Researcher: The target is the tRNA-binding domain-containing protein MARS (metG), from environmental samples, possibly just one domain of it. We start from a 90-residue minibinder.

Target: MSISYDDFQKLDLRVAKILKIEEIPGKTKIVKGEIDLGDETRDVIIGGAEFYEPEDLIGKTVIVVANLEPKKWPV

Starting binder: SLVLKYAKKIILTLDNIMSAAEGEEFEGPRRKMAERLAKMKYKSEDEVVKALKKLHPQFTDEELRKIIKKLVKLIPKAKGLVLVQVYNIQ

Predicted complex (target, then binder):
Amino acid sequence: MSISYDDFQKLDLRVAKILKIEEIPGKTKIVKGEIDLGDETRDVIIGGAEFYEPEDLIGKTVIVVANLEPKKWPV
Amino acid sequence: SLVLKYAKKIILTLDNIMSAAEGEEFEGPRRKMAERLAKMKYKSEDEVVKALKKLHPQFTDEELRKIIKKLVKLIPKAKGLVLVQVYNIQ
């Protein structure tokens, strides 16, 4: 399942602003967020969230992979 | 250099990006190794490239240097947060 460098180059890496955060029941390392990409808003999973309080994340900027296919999350 | 300044964040950010692109959660043996490598001290860009090579051996050294160059532009704007995108939580 590892991706090639050509696949990596196709990833649309952007910086986005966090608008909302919700904790996910049973998950400690990820949270659900709503982000502003400038031209749209999206729901995303945010990694590394255990290092921050949710109220400290709102309004902050993060790195996003903007062109991933939607994924059904199993929780 | 900026590479050395952001070495920890480069290592963790790339692991998050790779996990997101592969459709994996941010855990497992590679993630644990990334966390260990991120805690180390680095004296040169070459040492950072070697650390990334251990995590992502499919990339050549030249490809890893290009990845590092891209991340060094993004990470300062993100204030230390790392994000990957997954839709449709059900």

What is the site like?

Modeller: It is largely hydrophobic. Two binder helices cover target I3, Y5, F8 and L13, while the binder's tail follows the target strands around I45 and I63. All structures and binding outcomes here are computed, not measured.

Researcher: Would Q58D+K79E be a step backward for this binder?

Modeller: The prediction is more like standing still. Binder position 58 loses its hydrogen bond to the target's I3 backbone, while E79 settles against target K60 and pairs backbones with T61. These may cancel.

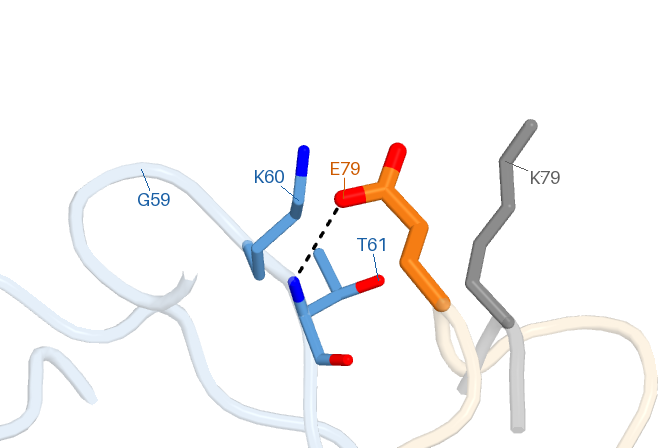
K79E near target K60 and T61, with the old side chain gray, the new one orange and target residues blue. The close-ups each come from a single predicted structure, whose polar contacts are dashed; the text goes by what most predictions agree on, which may be fewer bonds.

Researcher: Is E63H+L83I worth ordering over the starting design?

Modeller: Predicted binding is about the same. H63 rests on target Y5 as the glutamate did. I83 gives up leucine's contacts with target I46 and V62 and its backbone pairing with I63, but binder Q85 pairs with target G47, perhaps compensating.

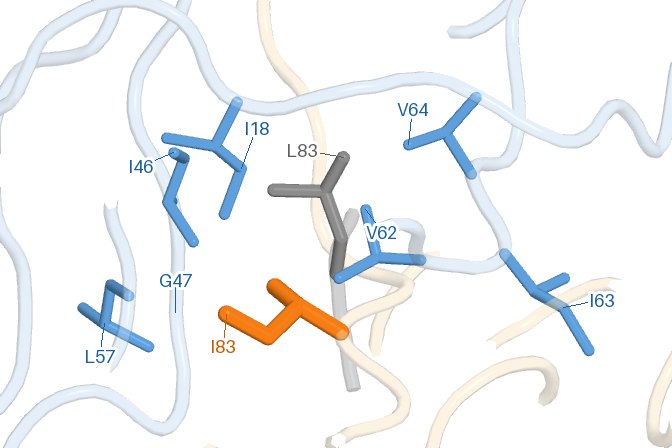
L83I with target I46, V62 and I63.

Researcher: In which direction does E25L+F59Y push binding?

Modeller: Nowhere, as modelled. L25 keeps the contact with target W73. Y59 stays on target Y5 and adds a hydrogen bond to the I3 backbone, but contacts fade elsewhere, including binder I17 against target F8.

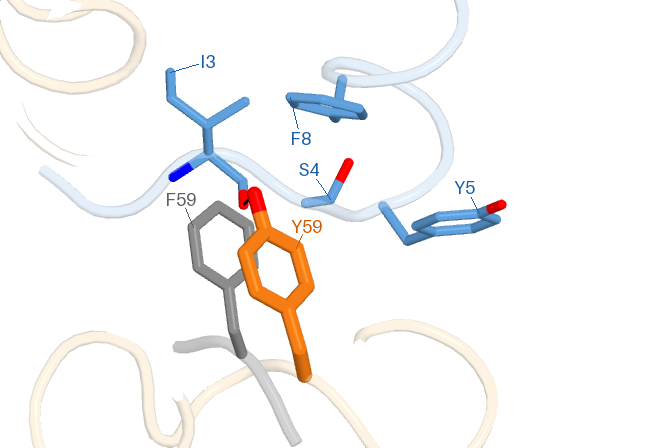
F59Y beside target I3, S4 and Y5.

Researcher: Is the binder worse after T13L+Q85R?

Modeller: No, it is predicted to bind better, and this becomes the best design so far. Threonine only grazed target I63, whereas the larger, nonpolar leucine packs against it. Loop position 80 now pairs backbones with target T61, and strand position 85 leaves target V44 and V64 to pair with G47. Either mutation could be responsible.

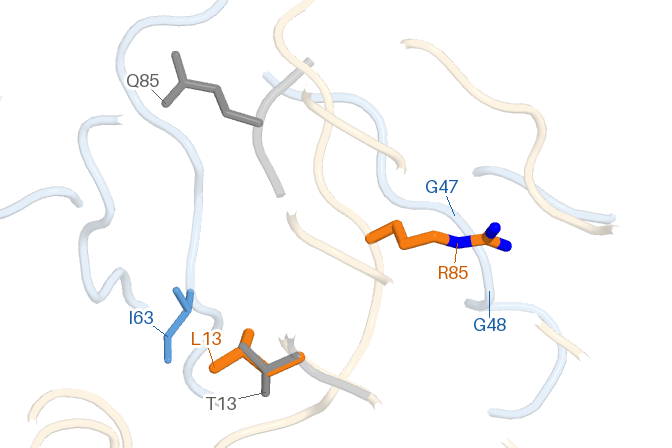
Q85R and T13L near target G47 and I63, with the old binder laid onto the new pose.

Researcher: Is E24F+L71M+K79E a favourable change?

Modeller: No, it is computed to be unfavourable. F24 finds no stable partner, M71 only brushes target F8 and L13, and E79 keeps lysine's backbone bond to target T61. The neighbouring binder loop loses contacts with target V15, T61 and I63, which may explain the drop.

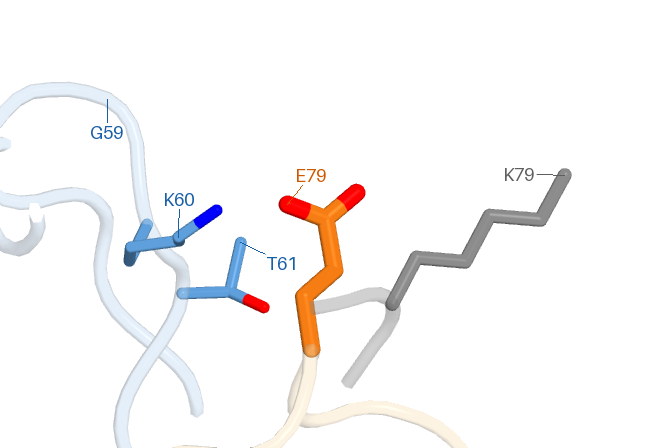
K79E beside target G59, K60 and T61.

Researcher: Suppose someone swapped in V3N+L12Y. Would that be an upgrade?

Modeller: No, a predicted downgrade. Neither position in the binder's first helix holds a target contact before or after, so contacts don't explain it.

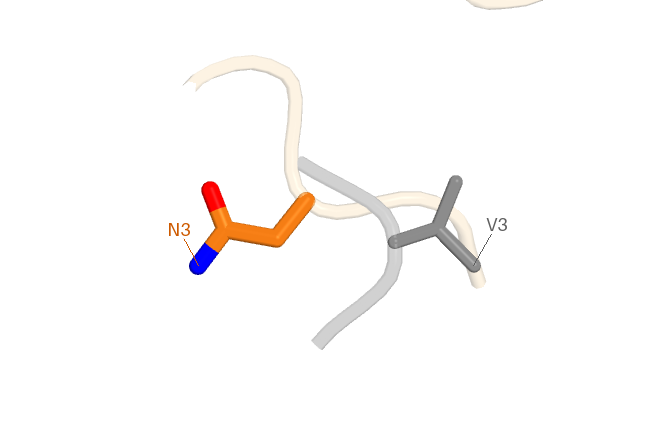
V3N, with no target residue close enough to draw.

Researcher: Would F59E+E63D set the binder back?

Modeller: Yes, modelled binding worsens. E59 and D63 hydrogen-bond to the target backbone at I3 and Y5, but binder Q58 loses its own bond to I3, and the phenylalanine ring against target Y5 is gone. Burying carboxylates probably substitutes poorly for that aromatic packing.

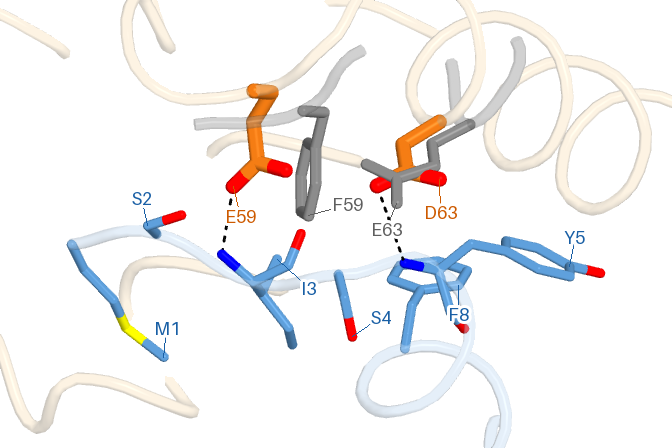
F59E and E63D near target I3, Y5 and F8.

Researcher: Does F26L+I89W+Q90L bind better or worse than the best design so far?

Modeller: Neither, by prediction. L26 reaches target K29, I30, G47 and W73, where phenylalanine had no lasting contact. W89 keeps target K32 and D43 through I45, adding backbone pairing with D43 but losing W73. L90 sits on target P70 as glutamine did. The extra contacts bring no evident gain.

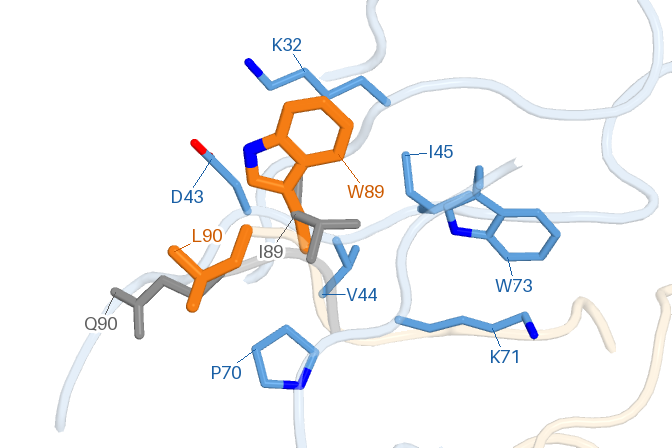
I89W and Q90L with target K32, D43, I45 and P70.

Researcher: Which way does A20V+G80N move binding?

Modeller: Upward in the prediction, making this candidate the best design so far. V20, like alanine, hardly reaches target L68. N80 retains the backbone pairing with target T61 and adds a side chain against K60. That contact, or a less flexible loop, may help, though neither mutation appears alone.

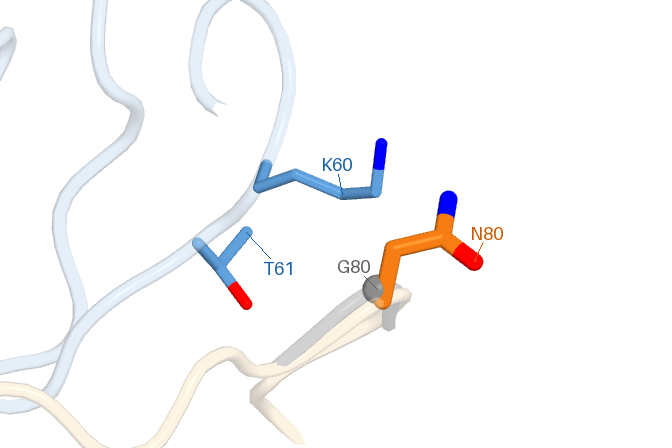
G80N beside target K60 and T61.

Researcher: Does E27D+A78I leave a weaker binder?

Modeller: Yes, it is expected to bind worse. D27 keeps the salt bridge to target K29 but lies near the like-charged E50. I78 adds target T61 to alanine's contacts with V15 and I63, yet binder L81 loses its backbone bond to T61 and L74 leaves target L13. Repulsion or crowding could be at fault.

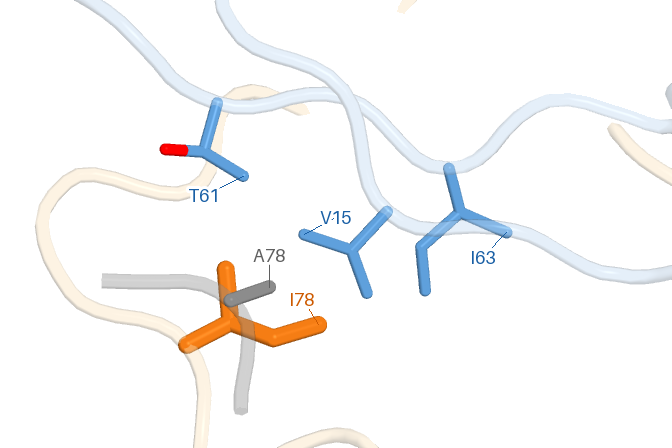
A78I against target V15, T61 and I63.

Researcher: Is E27S+I89F favourable for binding?

Modeller: It is predicted to be neutral. S27 gives up the salt bridge to target K29, while binder E25 forms one with target K71. F89 keeps isoleucine's contacts and adds target K32 and V75, suggesting room for a ring here.

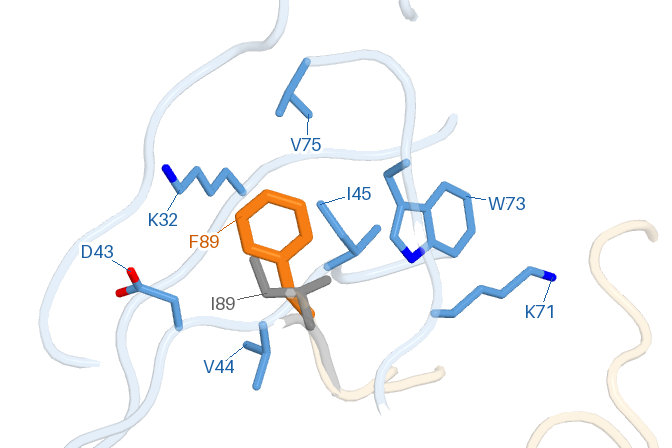
I89F among target K32, I45, W73 and V75.

Researcher: Would A21G+Q58E+I67T be an upgrade?

Modeller: No, a computed downgrade. G21 loses alanine's packing on target L11, E58 loses the hydrogen bond to the target's I3 backbone, and T67 keeps target F8 but not Y5. Smaller or more polar side chains probably cover this hydrophobic face less well.

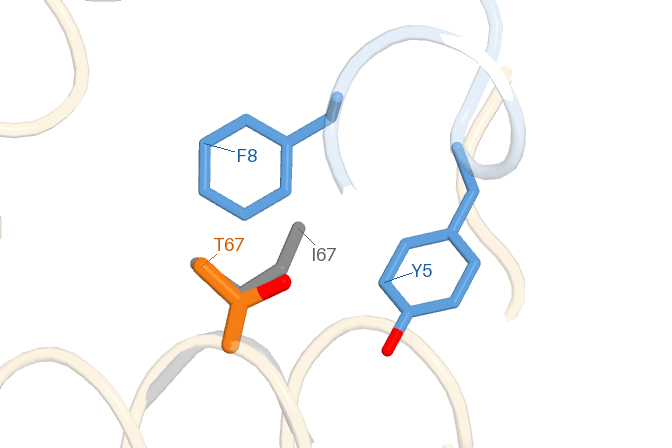
I67T near target Y5 and F8.

Researcher: Would A21V+R85N+N88W be a step backward?

Modeller: No, a predicted step forward, and it is now the best design so far. V21 extends from target L11 to I3 and L68. N85 keeps the backbone pairing with target G47 and also packs there. W88 gives up asparagine's hydrogen bonds to target R42 and L68, keeps those to V65 and K71, and fills a pocket lined by I35, L37, V44, V64 and L68. Burying that ring is a plausible contributor, but the mutations share the credit.

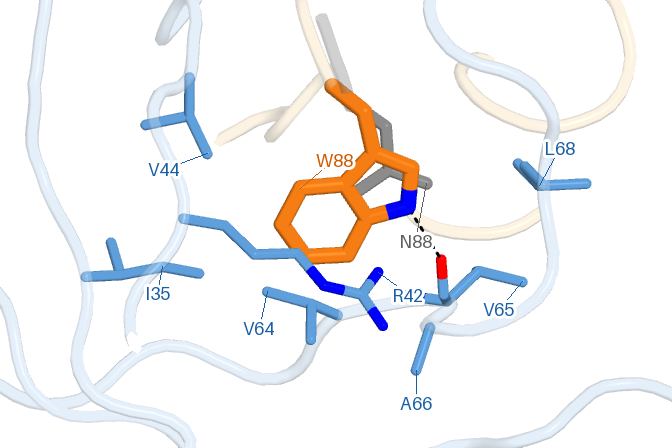
N88W among target I35, R42, V44, V64 and L68.

Researcher: Should I order K77M+A78V over that design?

Modeller: Its predicted binding is lower. M77 only skims target V15, as lysine did. V78 trades target I63 for T61, and binder L81 again loses its backbone bond to T61. Both branched replacements at 78 accompany that loss, hinting that alanine fits the space better.

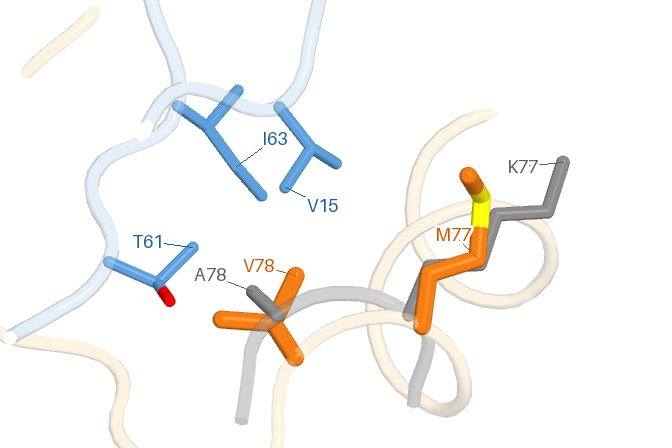
A78V and K77M near target V15, T61 and I63.

Researcher: Where does L81Y+I89S take binding?

Modeller: Sharply downward, as modelled. Y81 still touches target I63 but loses V62 and the backbone bond to T61. S89 keeps backbone pairing with target D43 but sheds isoleucine's packing, including V44, I45 and W73. Two hydrophobic anchors appear to weaken together.

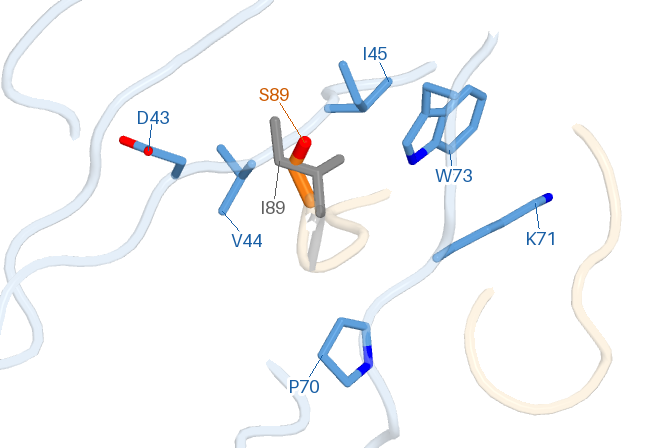
I89S near target D43, V44, I45 and W73.

Researcher: Is the binder worse after N85Q+W88N?

Modeller: Yes, far worse in the prediction. Q85 moves its backbone pairing from target G47 to I63 and packs on V44 and V64. N88 still bonds to target L68 and K71 and touches P70, but vacates most of tryptophan's pocket. Both residues occur in the starting design, and either reversal could contribute.

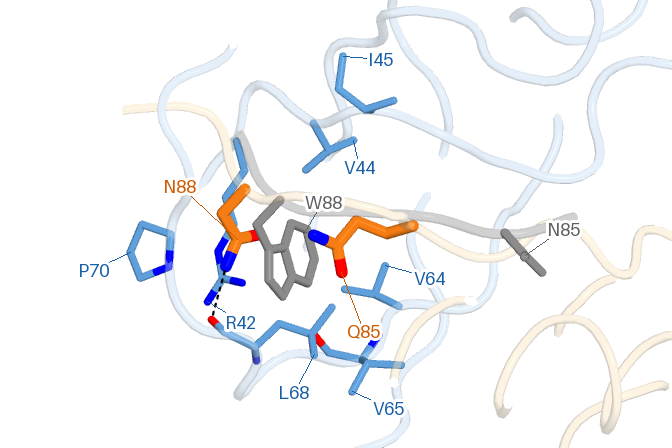
W88N and N85Q with target V44, V64, L68 and P70.

Researcher: Which design comes out best overall?

Modeller: The one carrying T13L+A20V+A21V+G80N+Q85N+N88W. It is predicted to bind far better than the start, with a confidently modelled interface.

Final binder: SLVLKYAKKIILLLDNIMSVVEGEEFEGPRRKMAERLAKMKYKSEDEVVKALKKLHPQFTDEELRKIIKKLVKLIPKAKNLVLVNVYWIQ

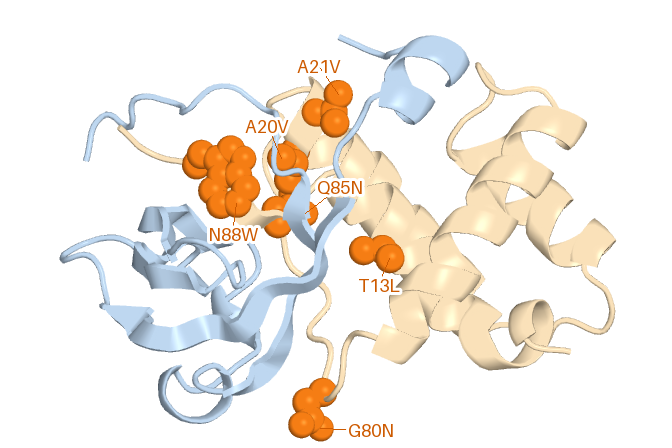
The final complex, with the target pale blue, the binder pale orange and side chains that differ from the start as orange spheres.

Researcher: So what does this target want from a binder?

Modeller: The predictions favour hydrophobic cover on the helical side: binder L13 against target I63, V21 against I3, L11 and L68, and F59 and I67 around Y5 and F8. Along the tail, they favour backbone hydrogen bonds from the binder's 79–82 loop to target T61, and from positions 85–89 to target G47, I45, K71 and D43. Suitable binder side chains there are a small alanine at 78, asparagine at 80 and 85, leucine at 81, tryptophan in the pocket at 88, and isoleucine or an aromatic at 89.

They disfavour branching at binder position 78, glycine at 21, polar replacements at 59 or 67 that abandon target Y5, and small polar residues at 88 or 89. Each of these preferences is inferred from mutations made in combination.